# Mutating a minibinder against Decoration protein

The target is Decoration protein: MANPNFTPSWPLYKDADGVYVSALPIKAIKYANDGSANAEFDGPYADQYMSAQTVAVFKPEVGGYLFRSQYGELLYMSKTAFEANYTSASGSVANAETADKLSTARTITLTGAVTGSASFDGSANVTIETTSGS

The starting binder is: SRRLSIEEALARYGDLVDSAQRFAERRFGVRFAIDSEEDFLAWLNDDNSLDFAFSRDDGLAVLVRVDLDRKRFRLVMAGIR

The two are predicted to dock like this:
């Protein structure tokens, strides 16, 4: 089997059909004199070279997305087009090794022999007062 | 690489332009035009290959590379502007 190492990996997104892509929004574009450019990203990601032809054809902008097809082809979509078709696949629950708190507090609810509930986001201890559910 | 005008691309490489256009149309299920530089751009690369770009008003663009020695077409990049 092939080497599965994709370090560093671009964040995952998926479309409505469940097709995954790895993509990054462009933070900055630095143009060279020959018309080529490097796209720069937030985070630990290396700059992405874009040929003069690529720049001329796709006219990439800050906020647009670069991503790769399953065949390794570099692809570009404007911010509007990309976000209309893809959502973050790594976004909410899957990838936190640690967190100070949840971005959205959730309710913990007890039912059955006892009942009670409390809101929890991890920023503090929570106490759940209970009563007999009968 | 050297940018070619539409006239130069058609005069020197017209059969290849037509074939690349059909390749892109078949791949994406749409029609492309070559009426202006907004629709079509061409380059002759230093390695004896050609780049042809086809662009549409709906934002779809496709960059095709032609290997002159093997007359083989490949998709270099596609996207929506």
């Amino acid at each position: 089997m092939a080497n599965p190492n994709f370090t560093p990996s671009w964040p995952l997104y998926k479309d409505a059909d469940g097709v995954y892509v790895s993509a990054l929004p462009i933070k900055a574009i630095k143009y060279a004199n020959d018309g080529s450019a490097n796209a720069e990203f937030d985070g630990p990601y290396a700059d992405q070279y874009m040929s003069a032809q690529t720049v001329a054809v796709f006219k990439p902008e800050v906020g647009g997305y670069l991503f790769r097809s399953q065949y390794g082809e570099l692809l570009y979509m404007s911010k509007t087009a990309f976000e209309a078709n893809y959502t973050s696949a790594s976004g909410s629950v899957a990838n936190a090794e640690t967190a100070d708190k949840l971005s959205t507090a959730r309710t913990i609810t007890l039912t059955g022999a006892v009942t009670g509930s409390a809101s929890f986001d991890g920023s503090a201890n929570v106490t759940i007062e209970t009563t007999s559910g009968s | 690489s050297r940018r070619l005008s539409i006239e130069e691309a058609l005069a020197r490489y017209g059969d290849l332009v037509d074939s690349a256009q059909r390749f892109a149309e078949r791949r994406f299920g749409v029609r492309f035009a070559i009426d202006s530089e907004e629709d079509f751009l061409a380059w002759l690369n230093d390695d004896n290959s050609l780049d042809f770009a086809f662009s549409r008003d709906d934002g779809l663009a496709v960059l095709v590379r032609v290997d002159l020695d093997r007359k083989r077409f490949r998709l270099v990049m596609a996207g929506i502007r």

The structures and binding effects described here come from computer prediction rather than measurement, so treat them as plausible estimates.

## Trial 1: R27K

In the binder's first helix, R27 only grazes target E73. What happens when it becomes lysine?

Result: Predicted binding is about the same, and the starting design remains the template. K27 keeps the positive charge but has no lasting target contact, while binder D51 gains a hydrogen bond to target Q53. The arginine's faint contact apparently contributes little here.

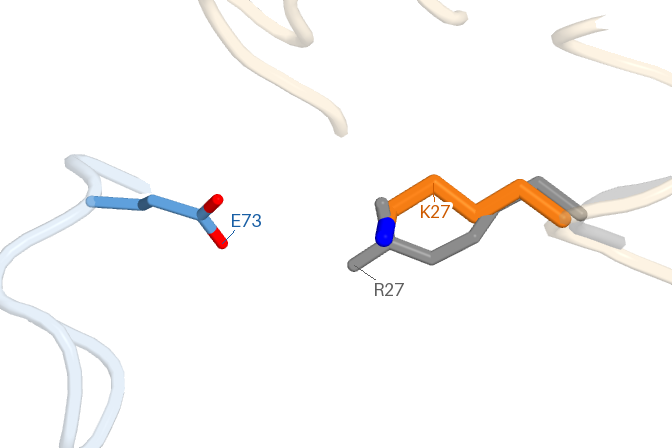
R27K beside target E73, with the old side chain in gray, the new one in orange and target residues in blue. In every panel, a dashed line is a polar contact in that particular model; only those that persist from model to model count as bonds in the text.

## Trial 2: S1E

S1, at the binder's N-terminus, brushes target Q53. How does a longer, acidic side chain fare?

Result: There is little change in predicted binding, so the template stands. E1 lightly touches target A52 and Q53, and binder D51 again hydrogen-bonds to Q53. This end of the chain is probably too loosely engaged to matter much.

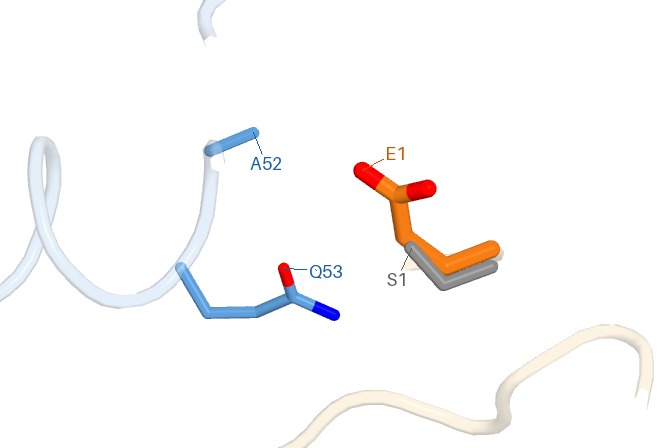
S1E with target A52 and Q53.

## Trial 3: R81A

The binder's last residue, R81, hydrogen-bonds to the backbone of target V57 and rests against F58, close to the likewise positive K59. What does trimming it to alanine do?

Result: Predicted binding holds roughly steady, and the mutation is not kept. The alanine just reaches target S78 and A81. Relief from repulsion by K59 may offset the lost contacts.

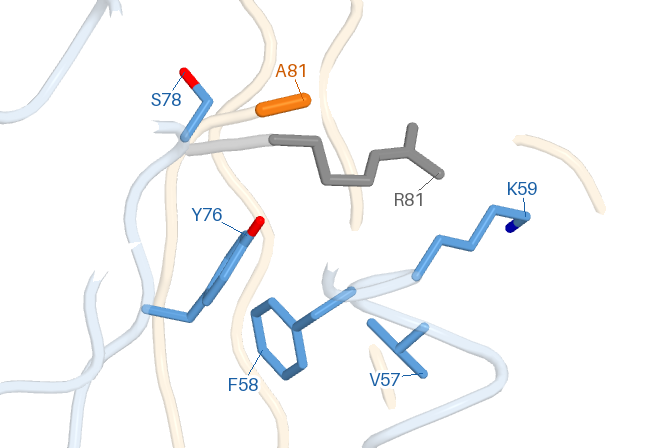
R81A with target V57, F58, K59, Y76 and S78.

## Trial 4: L63F

L63, on the binder's third strand, lies against target F58. What is the effect of an aromatic ring here?

Result: Predicted binding is weaker, and leucine stays. F63 contacts target Q53 as well as F58, and binder S1 gains a hydrogen bond to Q53. These additions do not explain the decline, though the rigid ring may fit the space less well.

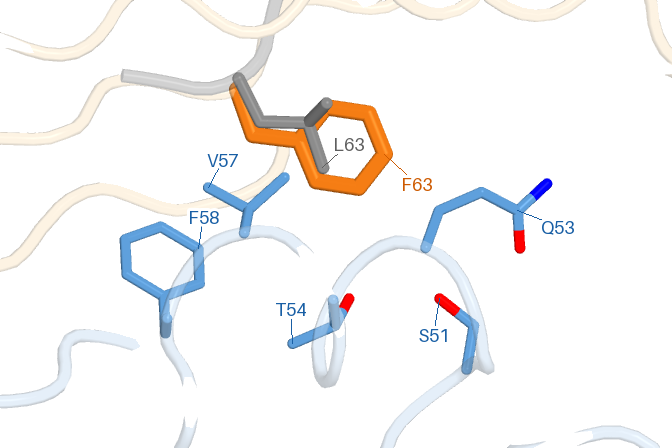
L63F with target Q53, T54, V57 and F58.

## Trial 5: M77I

From the fourth strand, binder M77 nestles among target T54, F58, L74, L75 and Y76. How does isoleucine compare?

Result: The two are about level in predicted binding, so the template keeps methionine. I77 retains these neighbours except Y76. The largely nonpolar patch seems to accept a different hydrophobic shape.

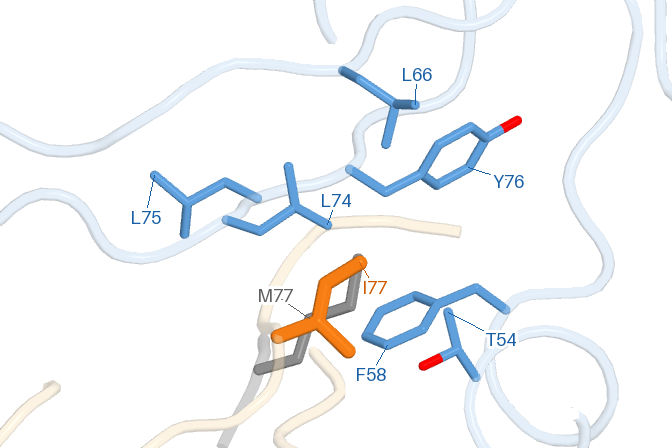
M77I with target T54, F58, L74, L75 and Y76.

## Trial 6: M77D

What if binder M77, in that same patch around target F58 and L74, becomes aspartate?

Result: Predicted binding is weaker, and the mutation is dropped. The binder can no longer be placed reliably on the target, so its contacts are unknown. Unlike methionine or isoleucine, aspartate would presumably bury a charge among nonpolar groups, giving up its surrounding water for little in return.

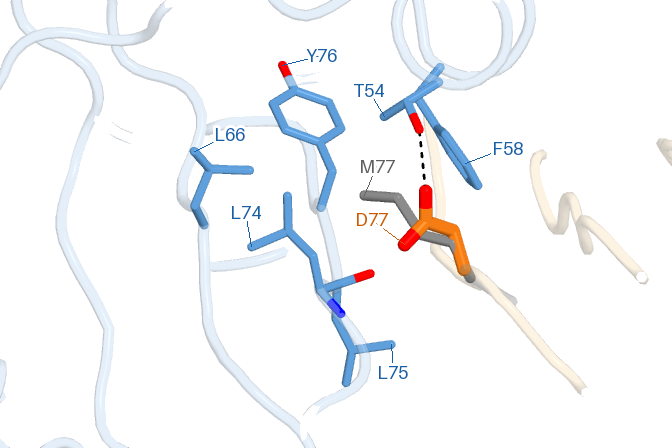
M77D with target T54, F58, L74, L75 and Y76.

## Trial 7: F40L

F40, on the binder's first strand, has no persistent contact with the target. What follows from replacing it with leucine?

Result: Predicted binding is stronger, and F40L joins the template. L40 makes no regular target contact either, so the contacts offer no explanation. The smaller side chain may help the binder's own fold.

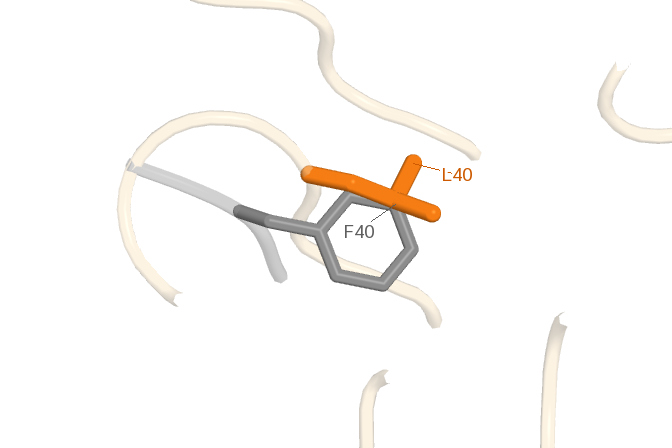
F40L, with no target residue near enough to be drawn.

## Trial 8: L60Y

L60, on the binder's third strand, also lacks a stable target contact. How does the design respond to tyrosine?

Result: The mutation gives stronger predicted binding, and the template now carries both F40L and L60Y. Y60 stays off the target too. Any benefit is probably indirect, perhaps from steadying the strand that presents binder A61 and L63.

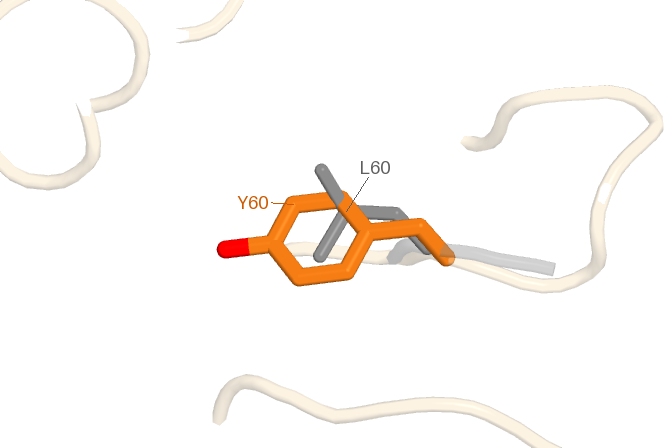
L60Y, with no target residue within drawing range.

## Trial 9: F28L

Binder F28, in the first helix, skims target L75. What does exchanging its ring for leucine do?

Result: Predicted binding becomes much weaker, so F28 is retained. L28 has no consistent target contact. Binder W43 also loses target A56, and binder L63 loses target F58. These wider changes suggest that the ring supports the shape of the binding face.

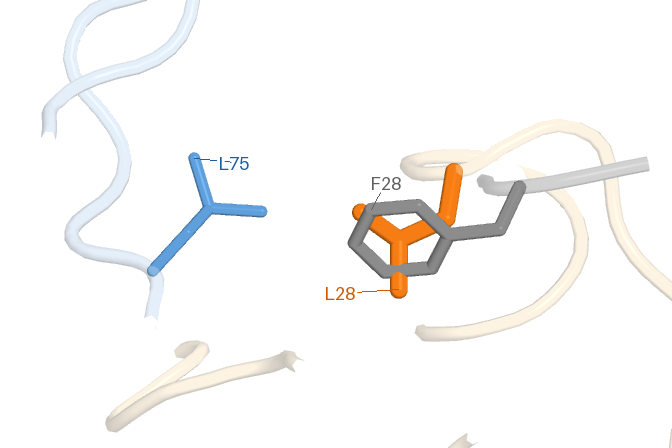
F28L with target L75.

## Trial 10: A53G

On the second strand, binder A53 sets its methyl group against target V57. What happens without that methyl?

Result: Predicted binding hardly moves, and the template is unchanged. G53 only brushes V57. Binder L41 now meets target A56 and V57, and binder D51 hydrogen-bonds to target Q53. Meanwhile binder L63 loses target T54, and binder R81 loses its hydrogen bond to V57. The gains and losses seem to cancel.

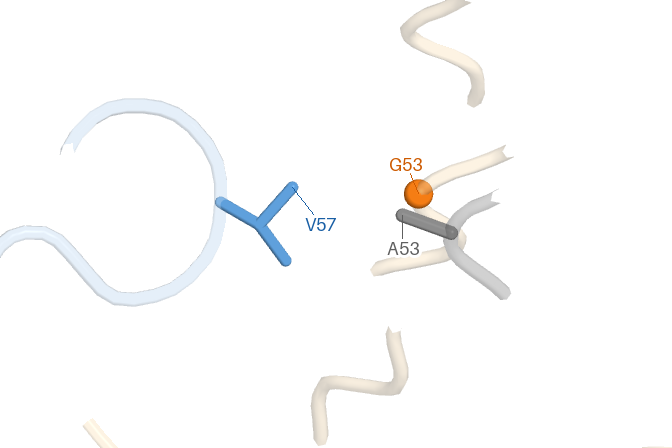
A53G with target V57.

## Trial 11: L75Y

Binder L75, on the fourth strand, leans on target E73. How does tyrosine, with its ring and hydroxyl, perform?

Result: Predicted binding is weaker, and the template keeps leucine. Y75 contacts target E73 and L74 and hydrogen-bonds to the L74 backbone, but binder L63 loses target F58. Accommodating the ring may shift the binder at a cost the new bond cannot repay.

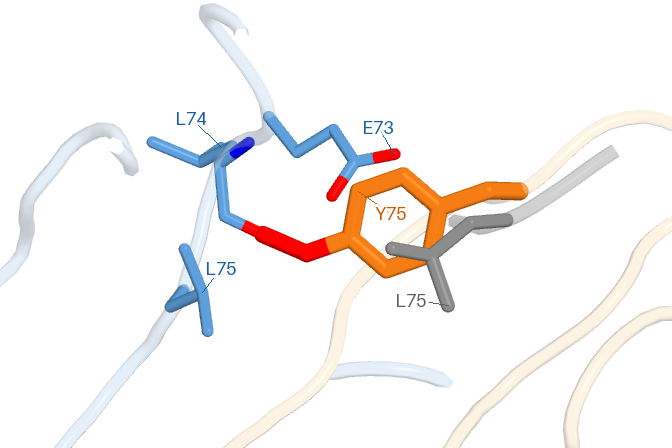
Binder L75Y with target E73, L74 and L75.

## Trial 12: R65I

R65, on the binder's third strand, makes glancing contact with target S51 and Q53. What comes of a hydrophobic isoleucine here?

Result: Much weaker binding is predicted, and the mutation is set aside. I65 does not engage the target, and binder L63 parts from target F58. A long, charged side chain may suit this polar edge better, though such light contacts hardly account for so large an effect.

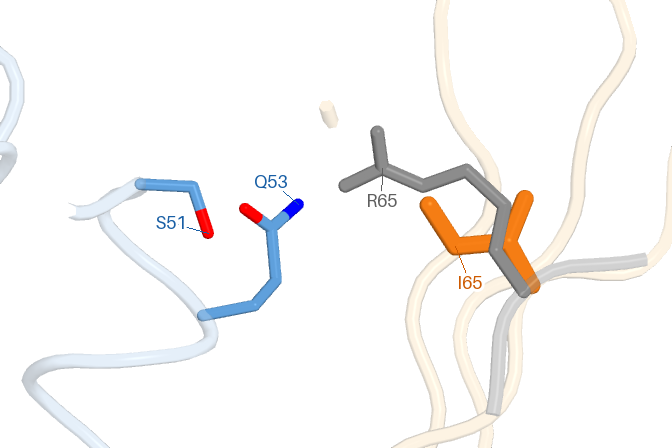
R65I with target S51 and Q53.

## Trial 13: L63V

In the current template, binder L63 sits against target Q53, T54 and F58. What does the shorter valine do?

Result: Predicted binding is far weaker, so L63 remains. V63 contacts target V57 instead. Binder A78 gains a backbone hydrogen bond with target L74, while binder R81 loses its bond to V57. Valine probably lacks the reach to fill a space where phenylalanine also fares worse than leucine.

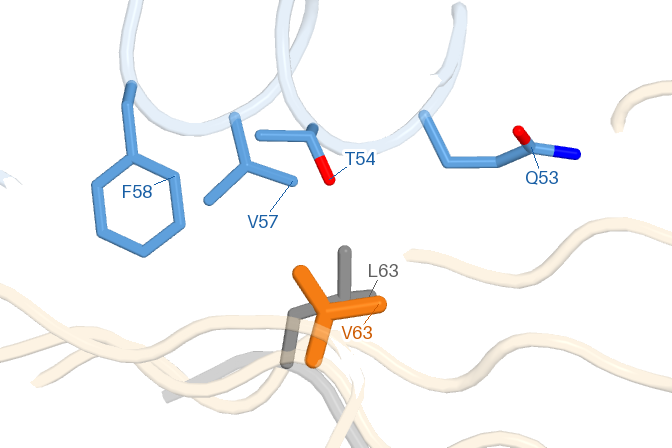
L63V with target Q53, T54, V57 and F58.

## Trial 14: R81E

Binder R81 still hydrogen-bonds to the target V57 backbone and lies against F58, near K59. What is the effect of reversing its charge?

Result: Predicted binding turns much weaker, and arginine stays. No dependable bound arrangement emerges, despite the possible attraction to K59. Since alanine is tolerated in the starting design, the likelier problem is the added acid, which may sit poorly near F58 and the backbone carbonyl of V57.

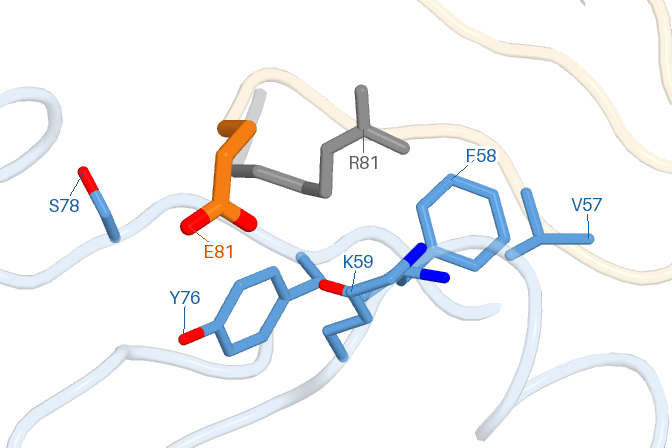
R81E with target V57, F58, K59, Y76 and S78.

## Trial 15: W43N

W43, on the binder's first strand, covers target Q53, A56 and V57. How does a small, polar asparagine compare?

Result: The template is kept, as predicted binding is much weaker. N43 merely grazes Q53, binder L63 loses target T54, and binder R81 moves away from target K59. Asparagine likely cannot replace the broad nonpolar surface that tryptophan lays on the target helix.

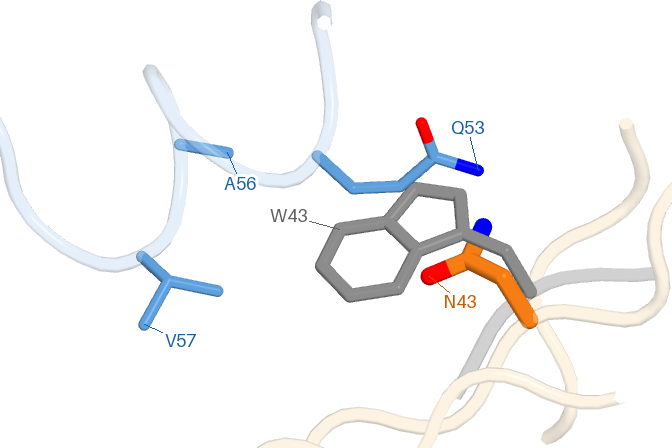
W43N with target Q53, A56 and V57.

## Trial 16: L75M

What happens if binder L75, which rests on target E73, becomes a flexible methionine?

Result: Predicted binding is weaker, and the mutation is not adopted. M75 still contacts E73, binder F28 settles against target L75, and binder A78 forms a backbone hydrogen bond with target L74. The contacts leave the decline unexplained. Taken with the tyrosine result, it suggests that leucine's compact shape suits this position.

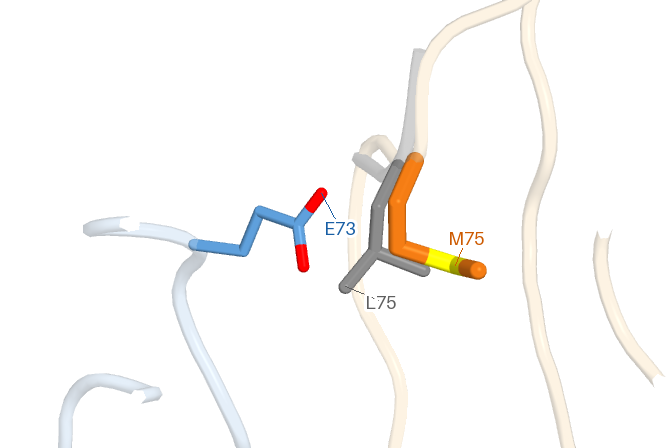
L75M with target E73.

## Trial 17: G79M

G79, on the binder's fourth strand, lightly touches target F58 and Y76. What does adding a methionine side chain do?

Result: Far weaker predicted binding leaves glycine in the template. M79 does press against F58 and Y76, but binder W43 loses target A56, and binder I80 loses target A81. The added bulk probably holds the surfaces apart where glycine allows a close approach.

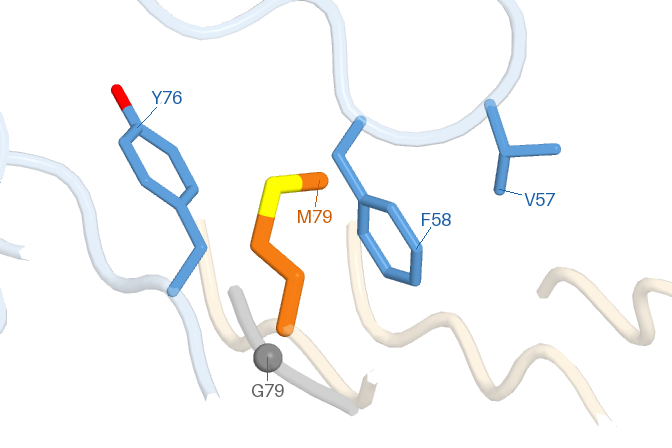
G79M with target V57, F58 and Y76.

## Trial 18: A61M

Binder A61, on the third strand, abuts target F58. How does methionine fare here?

Result: Predicted binding is weaker, and A61 is kept. M61 reaches both target V57 and F58, but binder R81 loses its hydrogen bond to V57 and moves away from target K59. The longer side chain may crowd the binder's C-terminus.

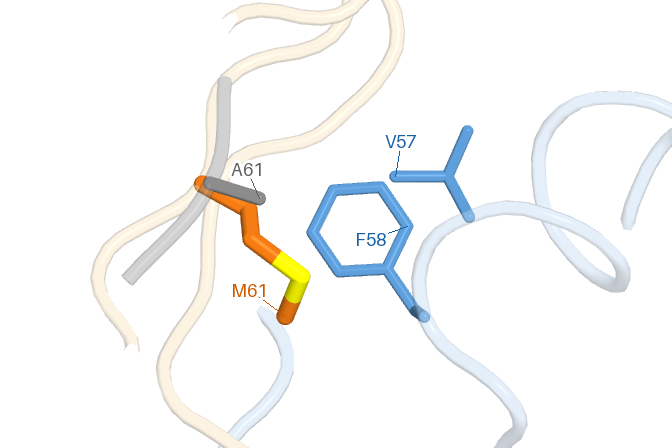
A61M with target V57 and F58.

## Trial 19: L63A

What happens when binder L63, lying against target Q53, T54 and F58, is cut back to alanine?

Result: Binding is predicted to be much weaker, so the template is unaltered. A63 has no sustained target contact. Binder L41 picks up target V57, while binder D51 loses target Q53. Alanine likely leaves a gap, which fits leucine outperforming both smaller and larger replacements.

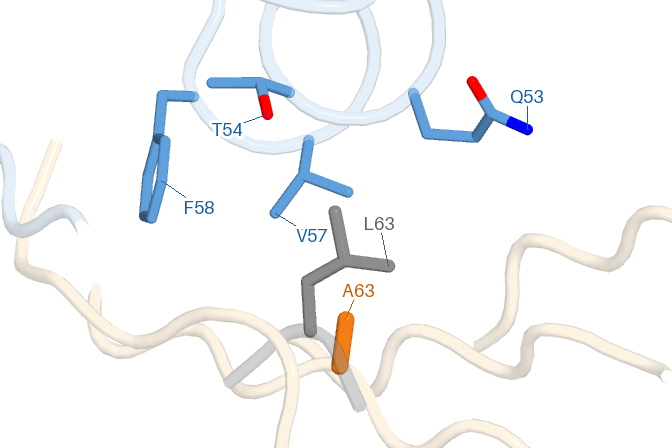
L63A with target Q53, T54, V57 and F58.

## The final design

The best design carries F40L and L60Y: SRRLSIEEALARYGDLVDSAQRFAERRFGVRFAIDSEEDLLAWLNDDNSLDFAFSRDDGYAVLVRVDLDRKRFRLVMAGIR

Its predicted binding is much stronger than that of the starting design, and its interface is modelled with confidence, although neither mutation makes a steady target contact.

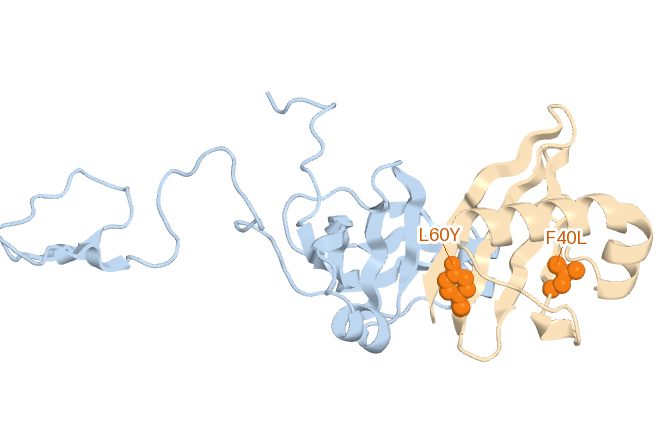
The whole final complex, with the target in pale blue, the binder in pale orange and the side chains changed by F40L and L60Y as orange spheres.

## What this target wants from a binder

The predictions favor hydrophobic cover for the target helix spanning Q53 to F58 and the neighbouring strand from E73 to M77. On the binder, that means a broad aromatic residue at 43, leucine at 63 and 75, and methionine or isoleucine at 77. Small residues appear to suit the tight spots, with alanine at 61, glycine at 79 and either at 53.

Polar contacts complete the modelled interface. The backbone of binder A78 pairs with target Y76, and that of binder I80 with target Y76 and S78. Binder N45 hydrogen-bonds to target Q53, and binder R27 forms a salt bridge with target E73 in the final design. The predictions also favor binder F28, R65, L40 and Y60, which touch the target lightly or not at all and may act through the fold.

They argue against acidic residues at binder positions 77 and 81, against shrinking 28, 43 or 63, and against extra bulk at 61, 63, 75 or 79, even when it adds contacts.